Student: What is the starting design, and how does it sit on its target?

Tutor: It is a 68-residue minibinder against a ChrR-like cupin domain-containing protein from Betaproteobacteria. All structures and outcomes here are computed, not measured.

Student: The target sequence is: MTAHRFDVSTPAQAMRHRLLARVQASHEHESQFLTVRRDAVPWQPLDAQSRMQPLAQTVIAMSSLVDLSRHARLPPPRGAYNLCEWVVLEGSATLVGQALACGDAARSPNDEAHAMRAGADGARLYLRCSRVDDPPAEVLRVSTLDDTDWDDFCPGVRIKALWEGGARRTVLVRMRAGASVKAHAHALEEECMMLAGEAFIGDTLLRSGEYQLAPQGSRHGEVSTDVGAVFFVHGSLDPAAYA

The starting binder is: MPTLDELLDVIEQRFNVEFKDIDKISREVEEYEDFSLDYVTVDGIKYGLWILKKNILIKDMEKVEVEQ

In silico complex, binder last:
């Protein structure tokens, strides 16, 4: 029994108090996720032609935004990482002579032979560097803009694989306008970068260019989109959690 | 900001009611930074709606009877 306040609430006041309590519970639940809004973190120079904005650091990975001036080359990221995963958010780039337009993603080894180079108008990139047991030797490039090679995940939701290893997957996700994904728990931490459109992840709106990290063991409410969404996801993505 | 007609449509769907021949209707709004509480009173029933301001997502609704 809570402490009694002497209070003669009307039905409308009682309803208001219940609605506000649900709002407060939502805010507390959503505070467990790391959500990074556009321009929330200062840009840090990497060199005269490039800068980065750190998003998150996990035990196995670092996620960041990278701005490259025209024709700038990004050296291999420092650290004990052996895999790079890229998305071109703005502009264009090349990786080992392969062209990457806005909306293209790639994964590559992390070494000098696989350095990213911005095109004539520069590039803004999402970059995830990670340590994996068996890094691929070859580049894989996929596009978010074409209709080929999407696999069904659940009603209104399709995925393209970028990388899979052990209990972890990186996929690109496309949700149609009006689609949703049931509430689910995360066996491992889950990272999400919104590439186009927007979606509510539970009670948090994530818009294009924004990032969220859900810690291991956390639970998202329903993911929904009114307008459609395309995003990068790394995590366990166990189909049984979504059945 | 949703229109009153839009709120009435959502209320009808949520509570499986049909509003016709309305005698009295009013709307009150409590504004907060990231949400609002909207109250629509129709003929002695007050509906409370929790609305997330971006994209006008209605997260919750309740109703109570009120004195007129």
């Amino acid at each position: 029994m809570t402490a009694h306040r002497f209070d003669v609430s009307t039905p409308a006041q009682a309803m208001r108090h219940r609605l506000l309590a649900r709002v407060q519970a939502s805010h507390e639940h959503e505070s467990q996720f790391l959500t990074v809004r556009r321009d929330a973190v200062p840009w840090q120079p990497l060199d005269a032609q490039s800068r980065m904005q750190p998003l998150a650091q996990t035990v196995i990975a670092m996620s960041s935004l990278v701005d490259l001036s025209r024709h700038a080359r990004l050296p291999p990221p420092r650290g004990a990482y052996n895999l790079c995963e890229w998305v071109v958010l703005e502009g264009s780039a090349t990786l080992v002579g392969q062209a990457l337009a806005c909306g293209d993603a790639a994964r590559s080894p992390n070494d000098e032979a696989h350095a990213m180079r911005a095109g004539a108008d520069g590039a803004r990139l999402y970059l995830r560097c990670s340590r994996v047991d068996d890094p691929p030797a070859e580049v894989l490039r996929v596009s978010t803009l074409d209709d080929t090679d999407w696999d069904d995940f659940c009603p209104g939701v399709r995925i393209k694989a970028l990388w899979e290893g052990g209990a972890r997957r990186t996929v690109l996700v496309r949700m149609r306008a009006g689609a949703s994904v049931k509430a689910h728990a995360h066996a491992l931490e889950e990272e999400c970068m919104m590439l186009a459109g927007e979606a509510f992840i539970g009670d948090t709106l994530l818009r294009s260019g924004e990032y969220q990290l859900a810690p291991q063991g956390s639970r998202h409410g329903e993911v929904s989109t009114d307008v459609g969404a395309v995003f990068f996801v790394h995590g366990s993505l166990d189909p049984a959690a979504y059945a | 900001m949703p229109t009153l007609d839009e709120l009435l449509d959502v209320i009808e769907q949520r509570f499986n009611v049909e509003f016709k021949d309305i005698d009295k209707i009013s709307r009150e709004v409590e504004e907060y930074e990231d949400f609002s509480l909207d109250y629509v009173t129709v003929d002695g029933i007050k509906y409370g709606l929790w609305i997330l301001k971006k994209n006008i997502l209605i997260k919750d609704m309740e109703k109570v009877e009120v004195e007129q």

Tutor: The binder's sheet lies against a target helix, covering Met15, Leu19, Leu20 and Val23, while acidic binder residues pair with the target's Arg16, Arg18 and Arg22. The binder's stretch from Leu52 to Lys59 reaches a second target patch around Phe200. Each trial modifies the incumbent, the best design so far.

Student: The first trial makes Lys54 to Arg, Asn55 to Pro and Lys59 to Arg. What do the originals touch?

Tutor: Lys54 lies against target Leu205, near the like-charged Arg207. Asn55 hydrogen-bonds to target Glu198, and Lys59 pairs with target Asp203. Computed binding is essentially unchanged, so the starting design stays. Arg54 only grazes the target, Pro55 trades the hydrogen bond for packing, and Arg59 keeps the salt bridge while reaching the target's Gly202 backbone. Gains and losses may cancel.

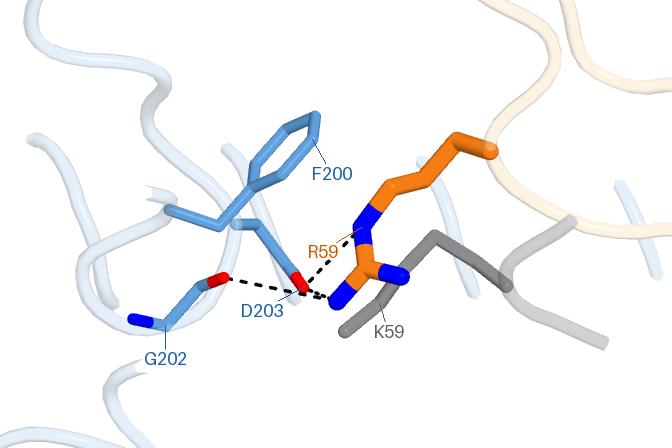
Lys59 to Arg near target Phe200, Gly202 and Asp203, with the old side chain gray, the new orange and target residues blue. Only one of the repeated predictions is pictured each time, with dashes for its possible hydrogen bonds; only those that persist from model to model count as bonds in the text.

Student: What about Gln13 to Asn, Lys54 to Pro and Leu57 to Asp?

Tutor: Gln13 has no lasting contact, Lys54 sits near target Arg207, and Leu57 rests on target Phe200. This variant comes out ahead in the prediction and becomes the incumbent. Asn13 and Pro54 make no stable contact, while Asp57 still touches Phe200, despite the target's acidic Asp226 nearby. Relieving repulsion from Arg207 may help, but no substitution can be credited individually.

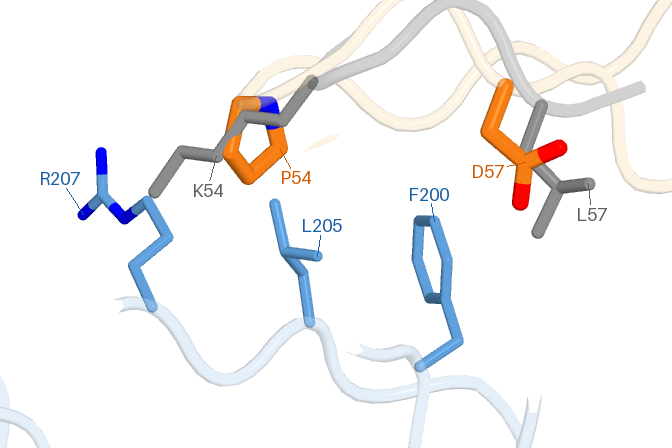
Lys54 to Pro and Leu57 to Asp, with target Phe200, Leu205 and Arg207.

Student: Next come Asn13 to Ser, Trp50 to Arg and Asp57 to Leu.

Tutor: Asn13 is free of the target, Trp50 covers target Arg22, Val23 and Ser26, and Asp57 touches target Phe200. The variant ranks far lower, without a reliable placement. Leu57 was tolerated originally, so suspicion falls on Arg50, which would bring positive charge beside Arg22.

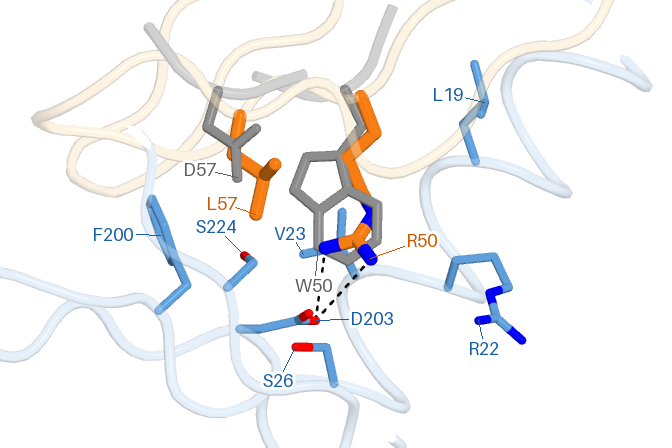
Trp50 to Arg and Asp57 to Leu, with target Arg22, Val23, Ser26 and Phe200.

Student: And Val64 to Arg alone?

Tutor: Val64 nestles against target Pro11 and Met15. Computed binding goes down. Arg64 keeps both contacts, but binder Glu62 loses its salt bridge to target Arg22, and binder Asp34 its hydrogen bond to target His27. A long, positive side chain probably unsettles this arginine-rich site.

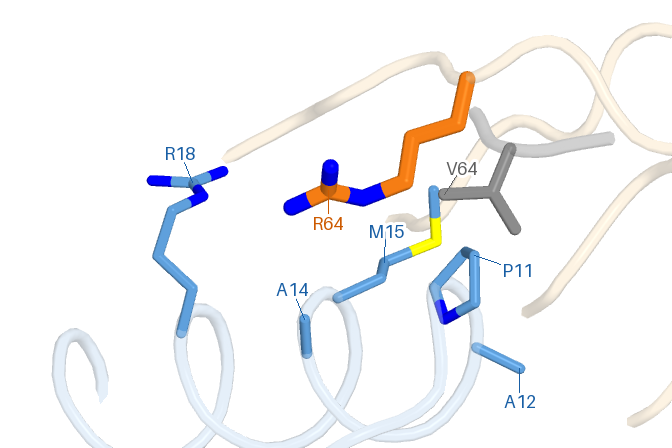
Val64 to Arg beside target Pro11, Met15 and Arg18.

Student: How does Leu37 to Tyr fare?

Tutor: Leu37 packs against target Leu19 and Leu20. Tyrosine makes a much poorer predicted binder, with no convincing bound arrangement. A large ring with a polar hydroxyl likely fits badly against these leucines.

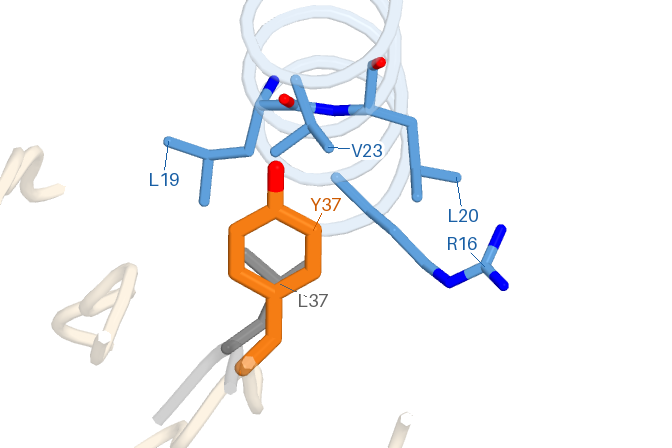
Leu37 to Tyr beside target Leu19, Leu20 and Val23.

Student: Suppose we combine Glu30 to Asp, Leu52 to Phe and Glu62 to Ile.

Tutor: The binder's Glu30 pairs with target Arg16, Leu52 touches target Phe200, and Glu62 bridges target Arg18 and Arg22. The combination falls far behind in the prediction, and its docking is uncertain. Shortening one acid and removing another could weaken the arginine pairings, though Phe52 may contribute.

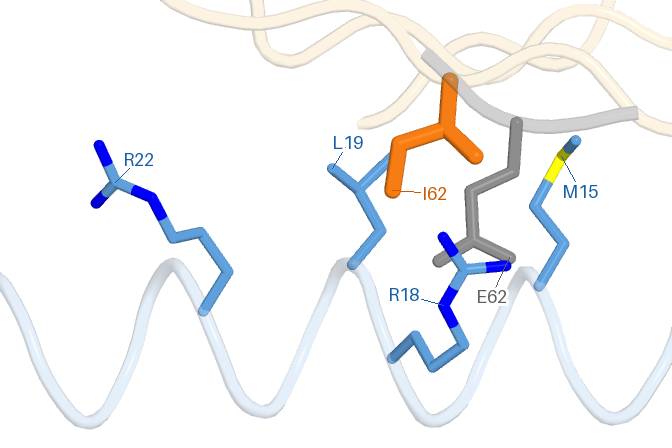
Glu62 to Ile near target Met15, Arg18 and Arg22.

Student: What of Glu30 to Met, Asp57 to Tyr and Asp60 to His?

Tutor: The originals meet target Arg16, Phe200 and Arg22, respectively. Computed binding drops sharply, leaving no trustworthy pose. Stripping acids from a binder facing several arginines is a plausible cause, but the effects cannot be separated.

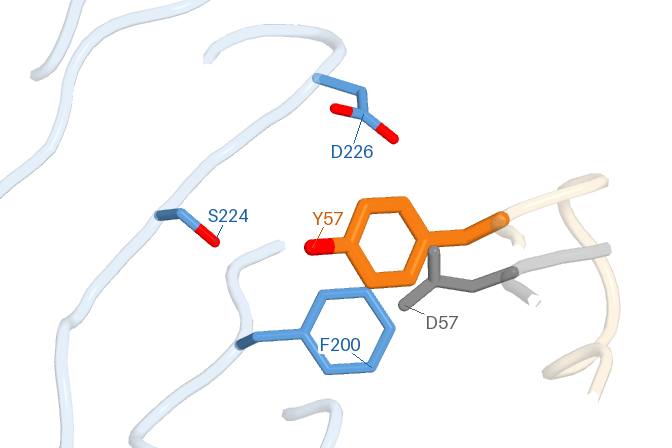
Asp57 to Tyr near target Phe200, Ser224 and Asp226.

Student: Now Leu37 to Phe?

Tutor: Again the starting point is leucine against target Leu19 and Leu20. The variant ranks lower. Phe37 keeps those contacts and adds target Val23, but binder Phe35 loses target Leu20. Both aromatics tried here suggest crowding, and tyrosine's hydroxyl may explain its larger penalty.

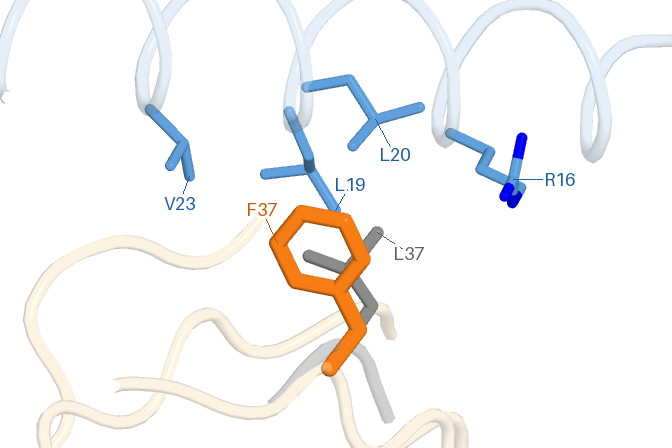
Leu37 to Phe beside target Leu19, Leu20 and Val23.

Student: What does Leu52 to Met do?

Tutor: Leu52 leans on target Phe200. The prediction comes out about level. Methionine preserves that nonpolar contact, although binder Glu62 loses some packing against target Arg22.

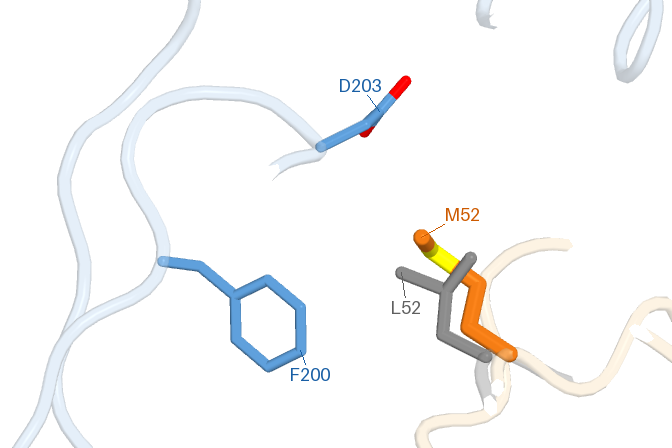
Leu52 to Met near target Phe200 and Asp203.

Student: And Leu52 to Ile?

Tutor: In place of the same leucine on target Phe200, isoleucine ranks about equally. It also touches the ring, so this spot seems to accept various medium-sized hydrophobic side chains.

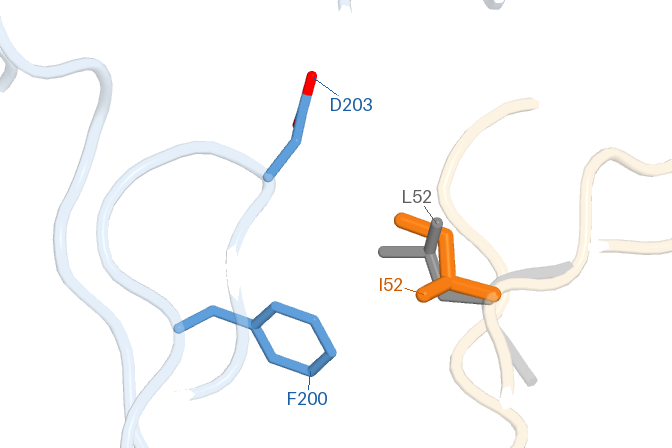
Leu52 to Ile near target Phe200 and Asp203.

Student: The next trial makes Phe35 to Tyr, Trp50 to Leu and Asp60 to Glu.

Tutor: Phe35 touches target Leu20, Val23 and His27, Trp50 covers target Arg22, Val23 and Ser26, and Asp60 pairs with Arg22. Computed binding hardly moves. Tyr35 gives up Leu20 and Leu50 gives up Ser26, while Glu60 holds Arg22 as binder Glu62 releases it. Preserving each position's general chemistry may be enough.

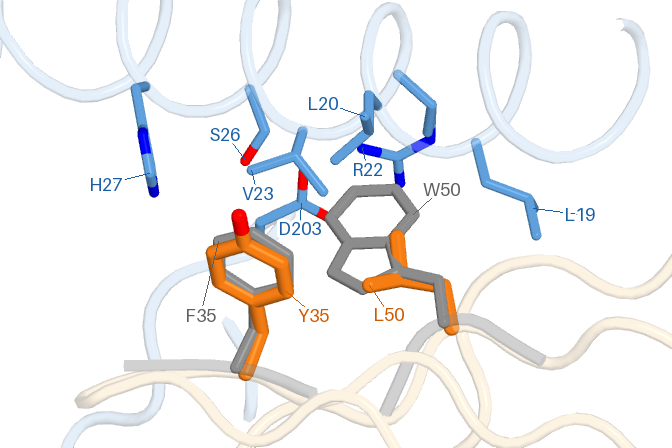
Trp50 to Leu and Phe35 to Tyr, with target Leu20, Arg22, Val23 and His27.

Student: How about Lys46 to Tyr, Lys59 to His and Val64 to Phe?

Tutor: Lys46 and Val64 both touch target Met15, and Lys59 binds target Asp203 and the Gly202 backbone. The set is predicted to diminish binding greatly, with no settled placement. New rings might crowd Met15, and histidine, mostly uncharged, might forfeit the salt bridge.

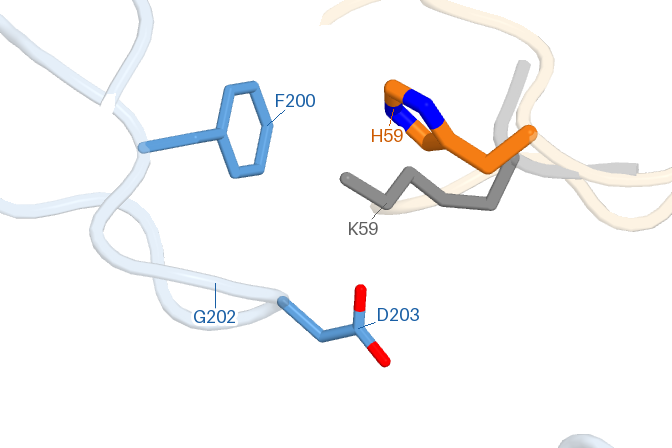
Lys59 to His, drawn on the incumbent's pose with target Phe200, Gly202 and Asp203.

Student: And Glu30 to Leu, Leu37 to Tyr and Lys46 to Glu?

Tutor: These replace contacts with target Arg16, the Leu19 and Leu20 pair, and Met15. The variant ranks far lower and cannot be placed reliably. Tyr37 does that alone, so we learn little about the others.

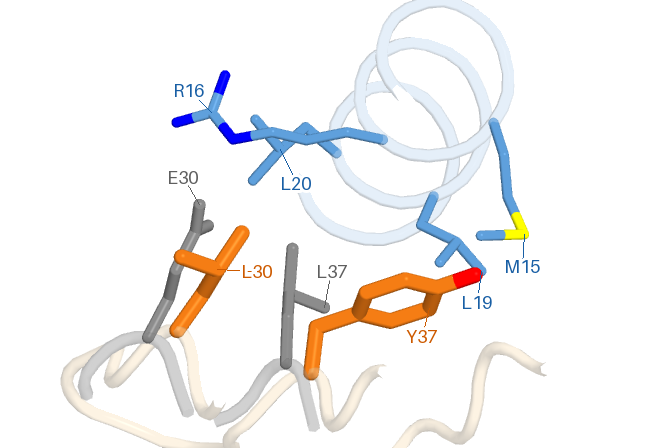
Leu37 to Tyr and Glu30 to Leu, drawn on the incumbent's pose with target Arg16, Leu19 and Leu20.

Student: What happens with Asn55 to Ile?

Tutor: Asn55 hydrogen-bonds to target Glu198 and touches target Leu205. Isoleucine comes out behind in the prediction. It packs against Glu198 and target Phe200, perhaps covering the acid without offering a polar partner. The lost hydrogen bond may not be the whole explanation, since the Pro55 combination also lacks it and holds level.

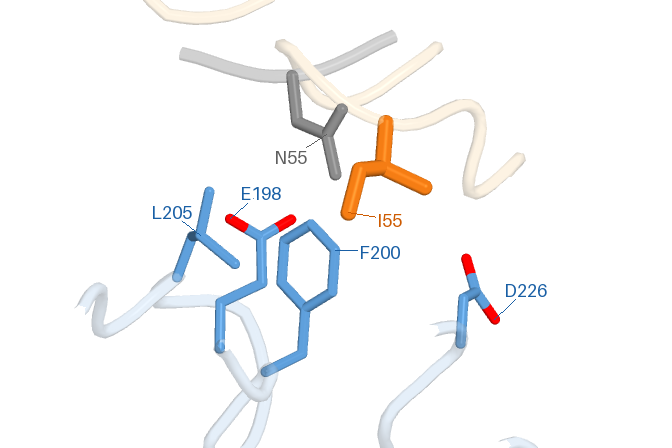
Asn55 to Ile among target Glu198, Phe200 and Leu205.

Student: And Lys63 to Met?

Tutor: Lys63 only brushes target Met15. Computed binding goes down steeply, and no dependable pose emerges. So faint a contact does not explain the result.

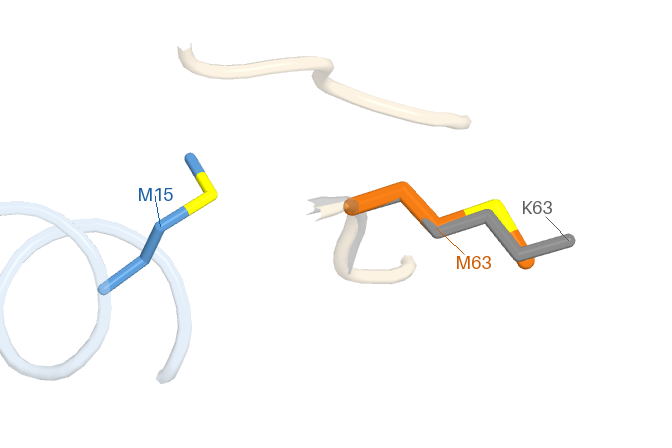
Lys63 to Met, drawn on the incumbent's pose with target Met15.

Student: Consider Leu37 to Arg, Tyr39 to Arg and Glu62 to Asp.

Tutor: Leu37 covers target Leu19 and Leu20, Tyr39 covers target Met15 and Arg16, and Glu62 pairs with target Arg18 and Arg22. This is a far poorer predicted binder, its position unresolved. The new arginines probably suit neither the nonpolar patch nor its positive rim, and aspartate has less reach.

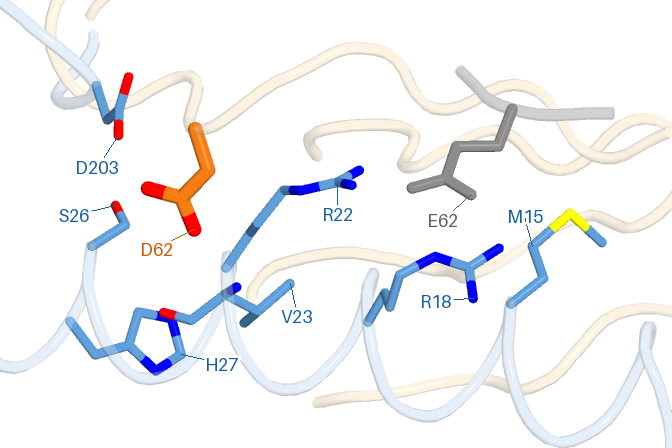
Glu62 to Asp, drawn on the incumbent's pose with target Met15, Arg18 and Arg22.

Student: What about Val66 to Ala?

Tutor: Val66 just skims target Ala12. The ranking is much the same, so the incumbent stays. Alanine loses that contact, which apparently contributes little.

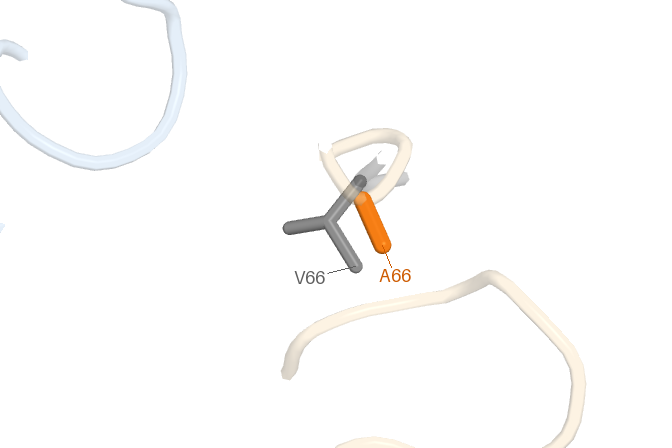
Val66 to Ala, with no target residue close enough to draw.

Student: And Ile56 to Asp?

Tutor: Ile56 has no persistent contact with the target. The substitution is predicted to boost binding greatly and is kept. Asp56 merely grazes target Arg37, but the binder shifts. Its helix gains salt bridges from Glu6 to target Arg37 and Arg207, and its Val10 meets target Leu205, while some contacts with the target helix are lost. The benefit seems to come from repositioning, perhaps encouraged by negative charge near those arginines.

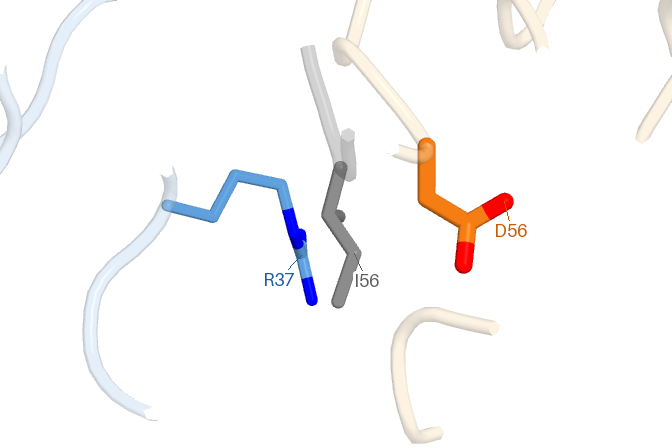
Ile56 to Asp near target Arg37, with the old binder overlaid on the new pose.

Student: Which design is best overall?

Tutor: That last one, carrying Gln13 to Asn, Lys54 to Pro, Ile56 to Asp and Leu57 to Asp. It ranks far higher than the start, with a confidently predicted interface.

Its sequence is: MPTLDELLDVIENRFNVEFKDIDKISREVEEYEDFSLDYVTVDGIKYGLWILKPNDDIKDMEKVEVEQ

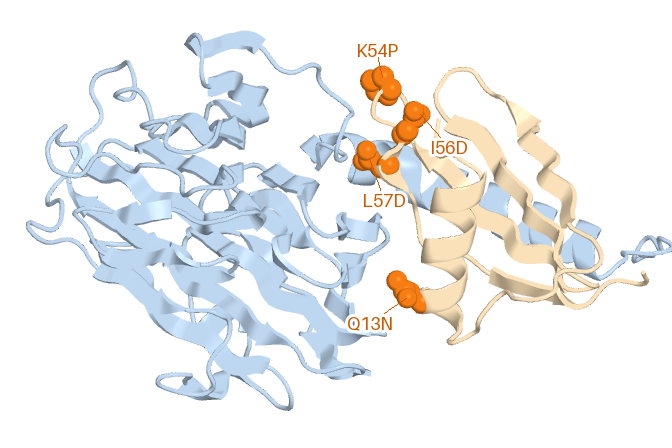
The final complex, target pale blue and binder pale orange, with side chains that differ from the start as orange spheres.

Student: So what does this target want?

Tutor: The predictions favor a nonpolar core bordered by acids. Binder Phe35, Leu37, Tyr39, Trp50 and Val64 cover the target helix from Pro11 to Val23, with leucine preferred at 37 and valine at 64. Binder Glu30 and Glu62 pair with target Arg16, Arg18 and Arg22, and Glu6 with target Arg37 and Arg207.

They also favor aspartate at binder position 56. In the resulting pose, binder Asn13 hydrogen-bonds to target Glu198, Arg14 pairs with target Asp226, Asn55 and Asp57 hydrogen-bond to target Thr35, Lys59 pairs with the target's Glu30, and Ile58 and Asp60 make backbone hydrogen bonds to target Leu205 and Asp203.

The predictions argue against aromatics at binder position 37, arginine at 64, isoleucine at 55 and methionine at 63, all tested before the shift. Less certainly, since the evidence comes from combined substitutions, they discourage removing the acids or adding positive charge opposite the arginine-rich helix.